Side chains at the interface between a minibinder and NapD

A lone tyrosine sits on the first strand of our target, the nitrate reductase formation protein NapD from Sutterella sp. It belongs to a site made of several strands and an adjoining helix, against which we place a helical minibinder of 93 residues. All structures here are computed, and every effect is a prediction from those structures rather than a measurement.

The target, possibly one domain of the full protein: MFYSGILITSKPGLFAPAADAVAKLPGVEIHQRDEENLRFVAVIEADSIQQESDLFSKIRFLPEVADAALVVHRAEGEQAPAALS

The starting binder: MSEVKAQVLEILLKFRKNKEVSFETILEAQDNSESQLALYFYIVLKSAAPKGPEAVEAEYEKLKDEMRKEGVSESILEIVKKEYQKVIKEIEQ

Here is the predicted structure of the unmutated complex.
């Protein structure tokens, strides 16, 4: 299992649509919102690195999203190569 | 909730509280593990792949510029280069 922490900034006027679009993505959970600064945080939970990168790509290129930063990544268990996690 | 997911959330919430998100802070969050850094760079570079190889190259140049500003070691620069080459080869498939 792979987990990514994403810091998302919406475009002005599009905070709620941005949060709604992100929340619809399977494996993505929104945890805190700061509408005054147009920012919210989400965690990606994925079974593979490919799925994880696809979800991050979808988020960062949403028309409602101004910026998405991958700030933390962790791999869990046997899915990481032997010395990882 | 798994302990790993909880760790990711805890770290992520610290970034929101601090109001500052710097590349140095992002690198510190990945631990100093070569394999964790490689995964981080791969995910960032691969996320640009749907926009084409030029977008991946632009991401790679941005990462290199940020790392040079932070004065990171040559070994870390080599890690990002290897992950860039991996993503480019995947696009060519």
């Amino acid at each position: 299992m792979f987990y990514s922490g994403i810091l998302i900034t919406s475009k002005p006027g599009l905070f709620a649509p941005a949060a709604d679009a992100v929340a619809k993505l399977p494996g993505v959970e929104i945890h805190q919102r700061d509408e005054e600064n147009l920012r919210f945080v989400a965690v990606i939970e994925a079974d593979s690195i490919q799925q994880e990168s696809d979800l991050f790509s979808k988020i960062r290129f949403l028309p409602e999203v101004a910026d998405a930063a991958l700030v933390v990544h962790r791999a869990e268990g046997e899915q990481a190569p032997a010395a990882l996690s | 909730m798994s302990e790993v997911k909880a760790q990711v959330l805890e770290i992520l919430l610290k970034f929101r509280k601090n109001k500052e998100v710097s590349f140095e802070t992002i690198l510190e969050a990945q631990d100093n593990s070569e394999s964790q850094l490689a995964l981080y760079f791969y995910i960032v570079l691969k996320s640009a792949a749907p926009k084409g190889p030029e977008a991946v190259e632009a991401e790679y140049e941005k990462l290199k510029d940020e790392m040079r500003k932070e004065g990171v070691s040559e070994s870390i620069l080599e890690i990002v280069k290897k992950e860039y080459q991996k993503v480019i080869k995947e696009i060519e498939q």

The binder's first helix lies along the target's strands, its second meets the stretch from target Val71 to Arg74, and its third reaches the target's helix. Each step makes one or more swaps in the current lead, the best design so far. Swapped residues always belong to the binder, and the partners they touch belong to the target.

We begin with p.Ser47Gln in helix 3. The serine rests against target Phe56 and Ser57, and hydrogen bonds to Arg60 and, through its backbone, to Ser57. In this variant, predicted recognition of the target is far poorer than in the current lead. No reliable placement of the binder emerges. Probably the longer glutamine does not fit where the two helices come so close.

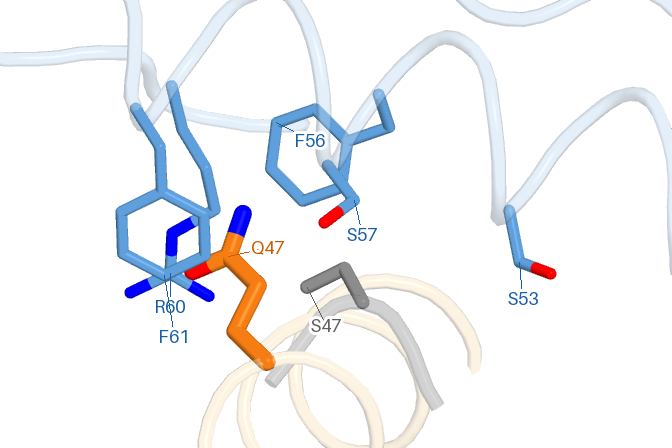
The p.Ser47Gln variant laid onto the earlier pose near target Phe56, Ser57 and Arg60, with the old side chain gray, the new one orange and target residues blue. Throughout, dashed lines are the polar contacts of just the one model drawn; the text goes by what most predictions agree on, which may be fewer bonds.

Next comes p.Leu9Ile/p.Ile11Asn in helix 1, where the leucine touches target His31 and the isoleucine touches Val72. The prediction is a neutral change, and the lead stays. Both new residues keep those partners, which suggests that these contacts tolerate a different shape or polarity.

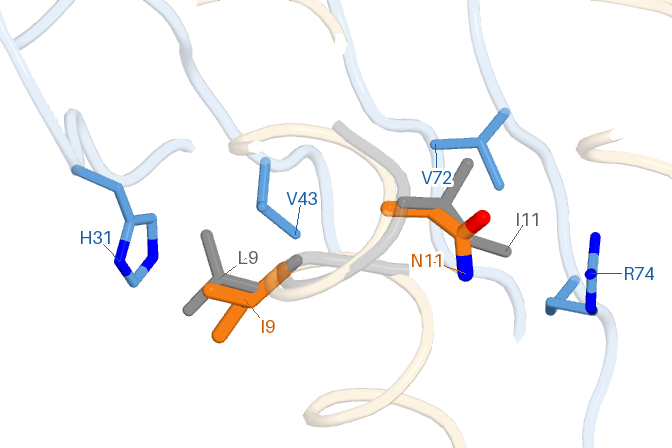
The p.Leu9Ile/p.Ile11Asn swaps near target His31, Val43, Val72 and Arg74.

The step p.Gln36Ile/p.Tyr42Phe alters helix 3. The glutamine only grazes target His73 and Arg74, while the tyrosine leans on Ile49. The modelled complex is likely no different in tightness, so neither swap is kept. Isoleucine stays marginal and phenylalanine still meets Ile49, so the tyrosine's hydroxyl seems dispensable here.

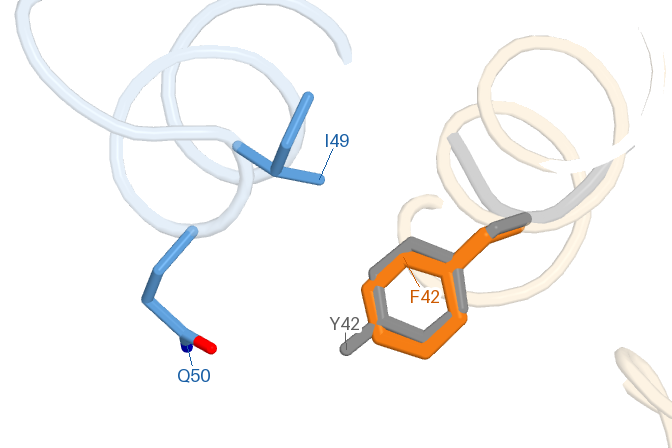
The p.Tyr42Phe swap beside target Ile49 and Gln50.

Now take p.Lys5Leu/p.Val8Arg/p.Lys51Arg. In helix 1, Lys5 lies against target Tyr3 and Val43 and forms salt bridges with Glu29 and Glu45, while Val8 touches Tyr3 and Arg74. Lys51 in helix 3 contacts target Phe61. Once these swaps are made, the binder is expected to grip more loosely. The pose shifts, the salt bridges vanish, and binder Val4 loses its partners. Arg51 still reaches target Phe61, but Arg8 sits near the like charge of target Arg74. Lost attraction and added repulsion are both plausible causes, and we cannot separate them.

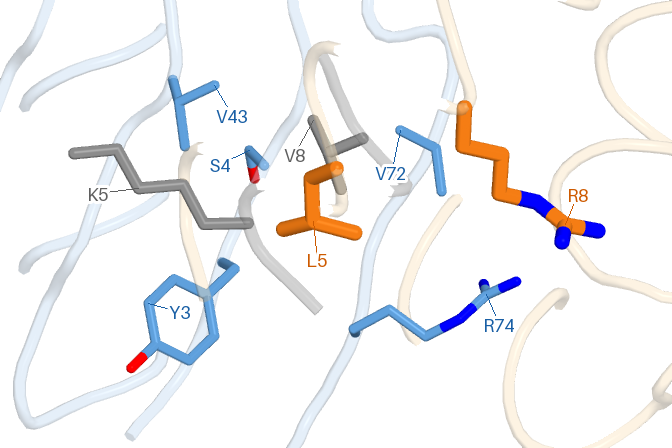
The p.Lys5Leu/p.Val8Arg swaps near target Tyr3, Val43 and Arg74, with the old binder laid onto the new pose.

With p.Gln85Glu we move to helix 5, where the glutamine has no lasting contact with the target. The computed effect on binding is neutral, and the lead is unchanged. The glutamate finds no partner either, so its charge presumably matters little.

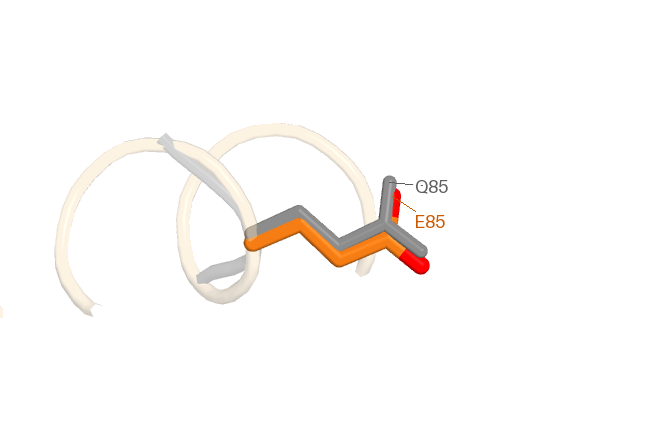
The p.Gln85Glu swap, with no target residue near enough to draw.

Consider p.Arg16Gln/p.Glu90Asn. The arginine, in helix 1, hydrogen bonds to target Gln32 and lies against it and Val41; the glutamate, in helix 5, has no steady partner. Predicted recognition is far poorer in this variant. Gln16 touches target Leu7 and Val41 and makes a backbone bond to Arg39, while Asn90 hardly reaches the target. The pose moves, and helix 2 loses hydrogen bonds to target His73 and Arg74. That disturbance may explain the drop, although neither swap is tested alone.

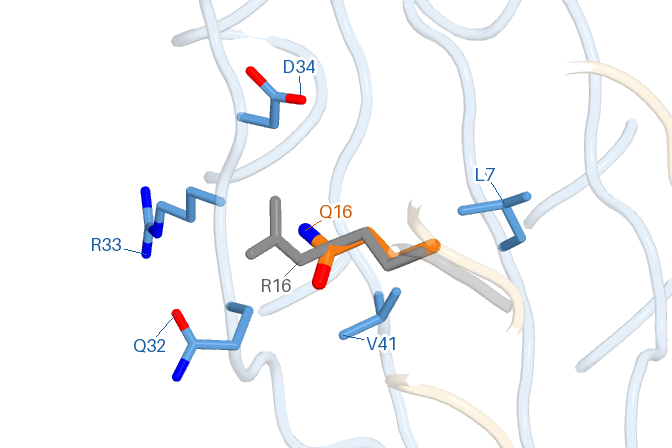
The p.Arg16Gln swap among target Leu7, Gln32, Asp34 and Val41.

The swap p.Phe15Asp replaces a helix 1 ring that rests on target Val71. This is probably neutral for predicted binding, and it is not carried forward. The aspartate makes no lasting contact, but binder Val21 now touches target Val71, perhaps making up for the ring.

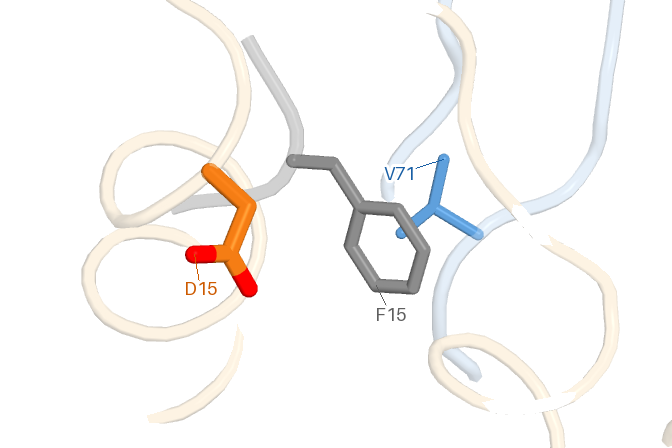
The p.Phe15Asp swap beside target Val71.

In p.Arg16Phe we return to the arginine that bonds to target Gln32 and touches Val41. The complex is predicted to be tighter, and this variant becomes the current lead. The hydrogen bond is gone, but the ring spreads across target Leu7, Gln32 to Asp34, and Arg39 to Val41. Broad nonpolar cover seems to be worth more than that bond, and removing a positive charge near target Arg39 may also help.

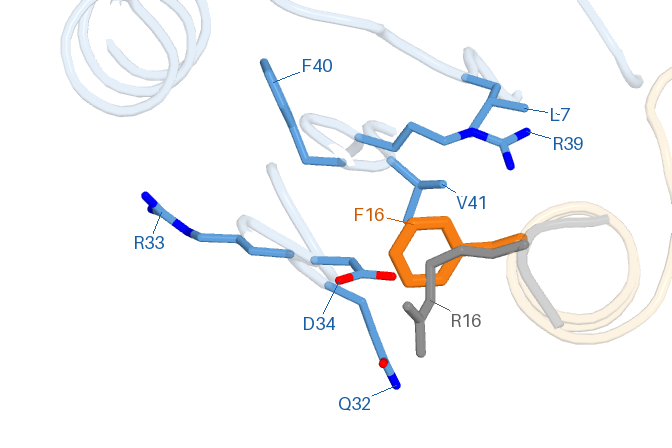
The p.Arg16Phe swap against target Leu7, Gln32 to Asp34, and Arg39 to Val41.

Next, p.Lys5Phe replaces the lysine that lies on target Tyr3 and Val43 and pairs with Glu29 and Glu45. The binder is expected to hold the target far more loosely, and it has no dependable pose. Like the earlier leucine, phenylalanine cannot pair with the glutamates, so both results point to a need for positive charge here.

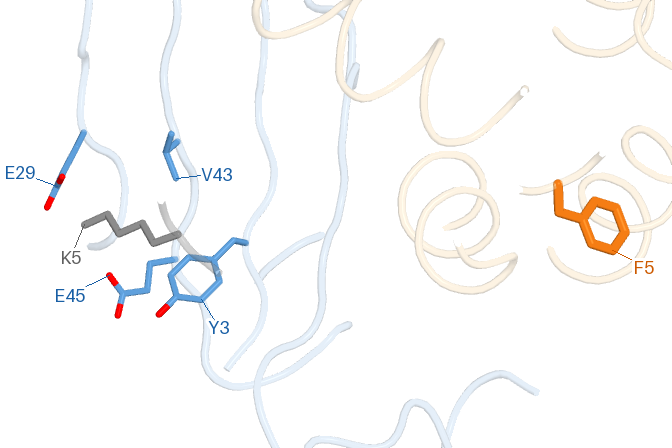
The p.Lys5Phe variant laid onto the earlier pose near target Tyr3, Glu29, Val43 and Glu45.

The step p.Val4Asn/p.Leu9Asn/p.Ser47Lys spans helices 1 and 3. Val4 touches target Tyr3, Arg74 and Glu76, Leu9 touches His31, and Ser47 nestles against Phe56, Ser57 and Arg60. The predicted effect is strongly detrimental, with no trustworthy pose. Another long side chain at position 47 could be enough, given the glutamine result, but making two nonpolar contacts polar may contribute.

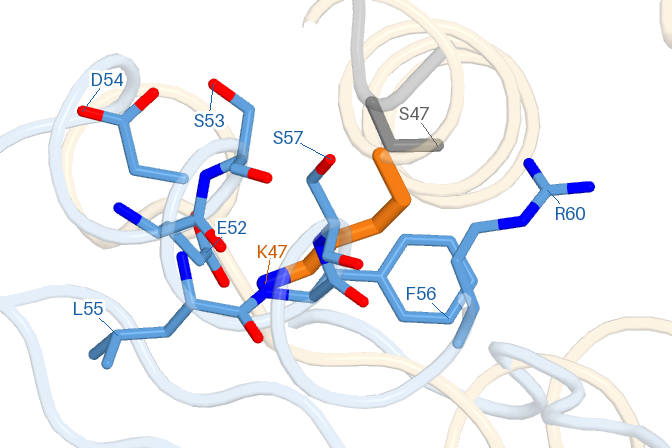
The p.Ser47Lys swap near target Ser53, Phe56, Ser57 and Arg60, with the variant laid onto the earlier pose.

With p.Leu12Lys we change a helix 1 leucine seated on target Gly5, Ile6 and Val41. Recognition is predicted to be poorer than in the current lead. The lysine leaves Gly5 and Ile6, lies along His31, Val41 and Val43, and hydrogen bonds to Gln32. Binder Phe16 also loses touch with target Leu7. The new bond apparently does not repay the loss of a snug hydrophobic fit.

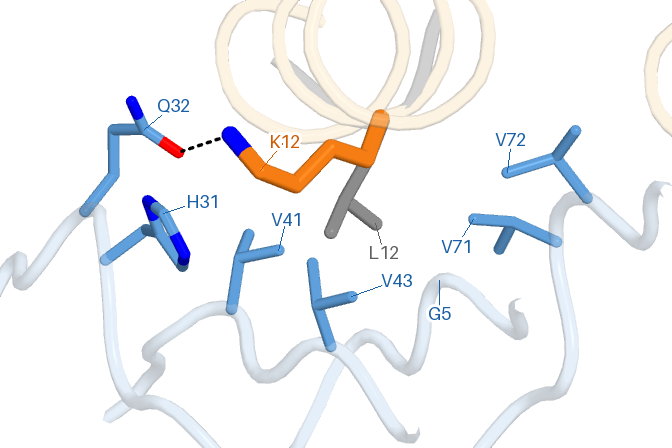
The p.Leu12Lys swap among target Gly5, His31, Gln32, Val41 and Val43.

Now consider p.Leu13Glu/p.Gln30Asn. Leu13 in helix 1 touches target Gln32, and Gln30 in helix 2 hydrogen bonds to the backbone of target Val71 and His73. The pair is predicted to be neutral, so the lead stands. Glu13 all but loses its partner, while Asn30 keeps both bonds and touches target Val72. Either each swap matters little, or their effects cancel.

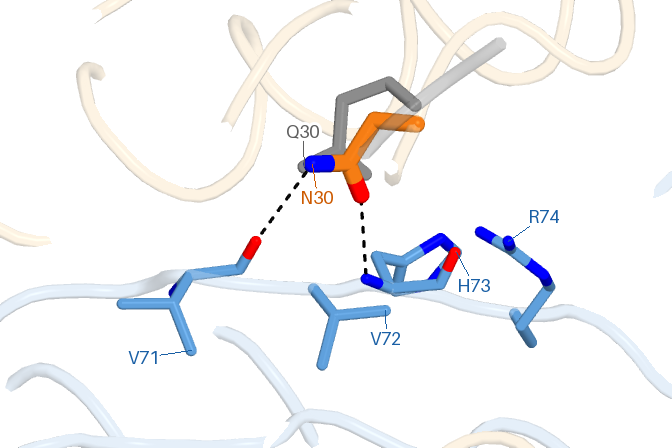
The p.Gln30Asn swap beside target Val71 to Arg74.

In p.Gln7Glu/p.Gln36Asn, the first glutamine, in helix 1, has no regular partner, and the second, in helix 3, only brushes target His73. The modelled complex is likely tighter, and both swaps enter the current lead. Glu7 forms a salt bridge with target Arg74, while Asn36 just skims Arg74 and Pro81. The charge pair is the more obvious explanation, though it is not isolated.

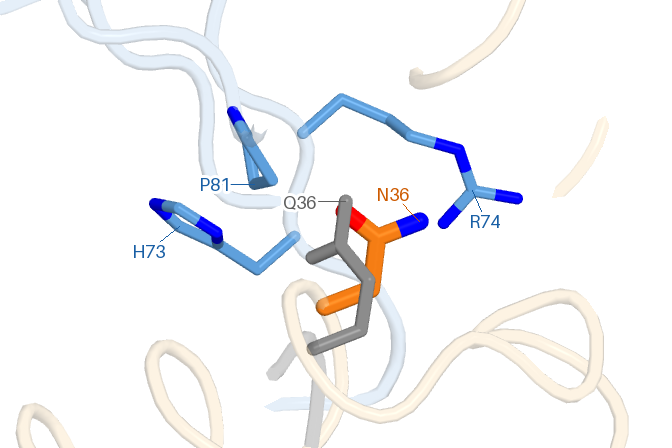
The p.Gln36Asn swap near target His73, Arg74 and Pro81.

Then p.Gln30Asn is made alone. The glutamine bonds to the backbone of target Val71 and His73 and touches Val72. The binder is expected to grip more tightly, giving a new lead. Asparagine keeps these contacts, and binder Asn36 now hydrogen bonds to both the backbone and the side chain of target His73. The shorter amide may let its neighbor settle closer. Its earlier neutral showing came alongside p.Leu13Glu and before Asn36 was present, and either difference could have hidden the benefit.

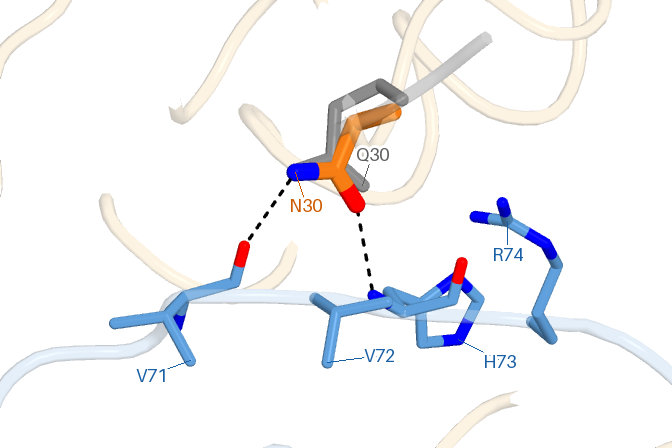
The single p.Gln30Asn swap along target Val71, Val72, His73 and Arg74.

The step p.Phe16Leu/p.Asn32Gly/p.Leu39Asp changes three regions. Phe16 covers the patch around target Leu7, Gln32 and Val41, Asn32 in a binder loop touches target Arg74, and Leu39 in helix 3 meets target Ile49 and His73. The computed effect is favorable, and all three swaps join the lead. Leu16 covers less, retaining target Gln32, Arg39 and Val41, but both it and binder Asn18 make backbone bonds to Arg39. Gly32 loses contact, Asp39 keeps the leucine's partners, and binder Asn36 gives up its bond to the target His73 side chain. The new backbone bonds may help, but no single swap can take the credit.

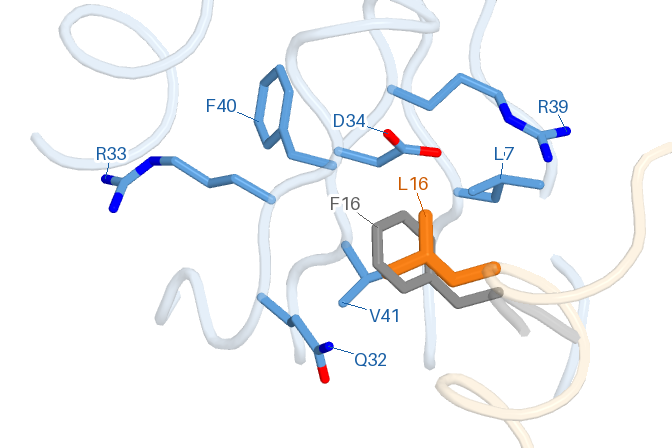
The p.Phe16Leu swap near target Leu7, Gln32, Arg39 and Val41.

Next is p.Tyr42His/p.Ile43Lys in helix 3. The tyrosine lies on target Ile49 and Gln50, and the isoleucine sits among Ile49, Glu52, Ser53, Leu70 and His73. Predicted recognition is poorer in this variant. His42 scarcely reaches the target. Lys43 gains a salt bridge with target Glu52 and hydrogen bonds to Ser4 and His73, but the backbone bonds from binder positions 43 and 47 to target Ser53 disappear. Burying a charge may cost more than its new bonds return, and the lost ring packing may also matter.

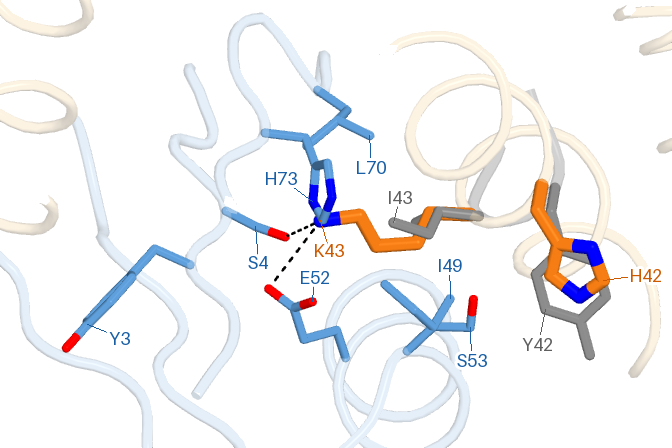
The p.Tyr42His/p.Ile43Lys swaps near target Ser4, Ile49, Glu52, Ser53 and His73.

The swap p.Lys46Tyr changes a helix 3 lysine that touches target Ser53. This is probably a neutral change in predicted affinity, and the lysine stays. Tyrosine reaches target Gln50 as well as Ser53, but the extra contact seems to add little.

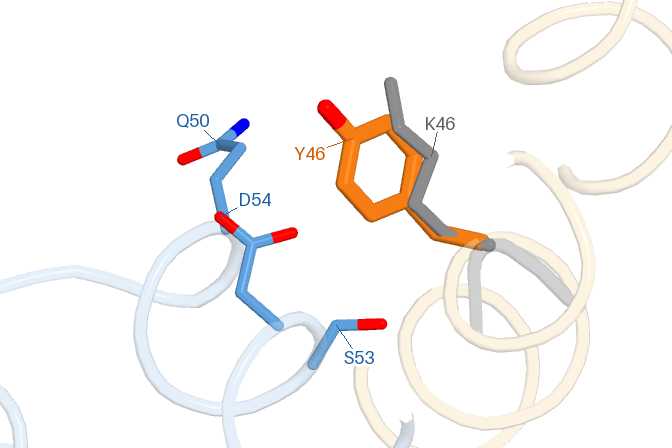
The p.Lys46Tyr swap near target Gln50, Ser53 and Asp54.

With p.Lys46His, the same lysine on target Ser53 is replaced again. The complex is predicted to be about as tight as with the current lead, which remains. Histidine keeps the contact and adds a hydrogen bond to Ser53. Since three quite different side chains fare alike, this position appears permissive.

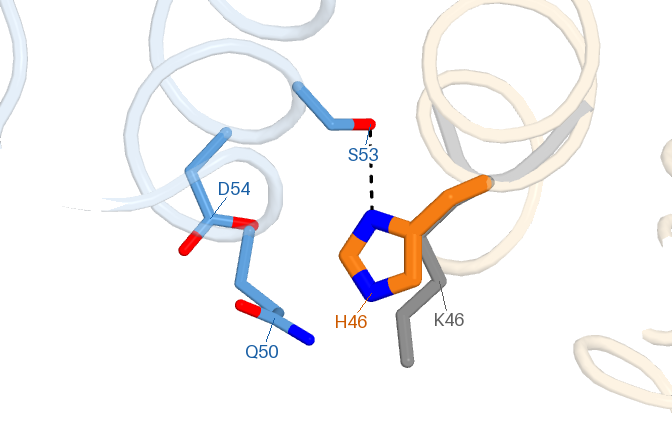
The p.Lys46His swap near target Gln50, Ser53 and Asp54.

Consider p.Leu16Phe/p.Tyr40Asn. The leucine touches target Gln32, Arg39 and Val41, and the tyrosine, in helix 3, lies on target Leu70 and hydrogen bonds to its backbone. The binder is expected to grip far more loosely. Phe16 regains its broad patch, while Asn40 touches Leu70 without the bond, and helix 1 loses some packing against target Val71, Val72 and Arg74. Because Phe16 served well in earlier leads, losing the tyrosine is the likelier cause, though this is an inference.

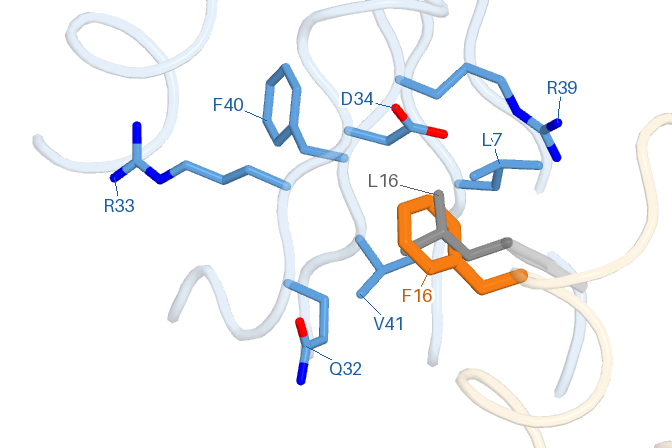
The p.Leu16Phe swap against target Leu7, Gln32 to Asp34, and Arg39 to Val41.

The best design overall is therefore the current lead, which differs from the start by p.Gln7Glu/p.Arg16Leu/p.Gln30Asn/p.Asn32Gly/p.Gln36Asn/p.Leu39Asp. Its interface is modelled with confidence, and it is predicted to bind far better than the starting design.

Its sequence: MSEVKAEVLEILLKFLKNKEVSFETILEANDGSESNLADYFYIVLKSAAPKGPEAVEAEYEKLKDEMRKEGVSESILEIVKKEYQKVIKEIEQ

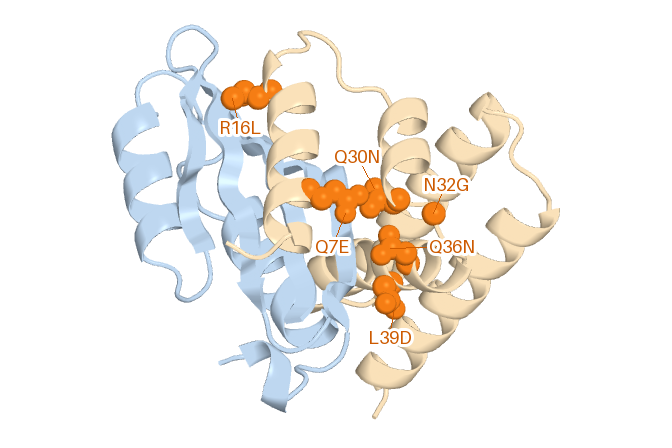
The whole final complex, with the target pale blue, the binder pale orange and side chains that differ from the start as orange spheres.

What does this target want from a binder? Along helix 1, the predictions favor matched charges, with Lys5 facing target Glu29 and Glu45 and, less certainly, Glu7 facing target Arg74. They also favor nonpolar side chains on the strands: leucine at binder position 12, and leucine or phenylalanine at 16. The target stretch from Leu70 to His73 offers backbone hydrogen bonds, which suit the short amides of binder Asn30 and Asn36 and, apparently, binder Tyr40. Facing the target's helix, the predictions favor a small serine at binder position 47 and probably isoleucine at 43 with a large ring at 42.

Binder positions 15, 46 and 85 tolerate the swaps tried, as do 9 and 11 when given isoleucine and asparagine. The predictions argue against a long side chain at 47, a nonpolar residue at 5 and lysine at 12. With weaker evidence, since other swaps came along, they also discourage arginine at 8, glutamine at 16, asparagine at 40 and lysine at 43. An added hydrogen bond or salt bridge is no guarantee of better predicted binding, especially when it displaces good nonpolar packing.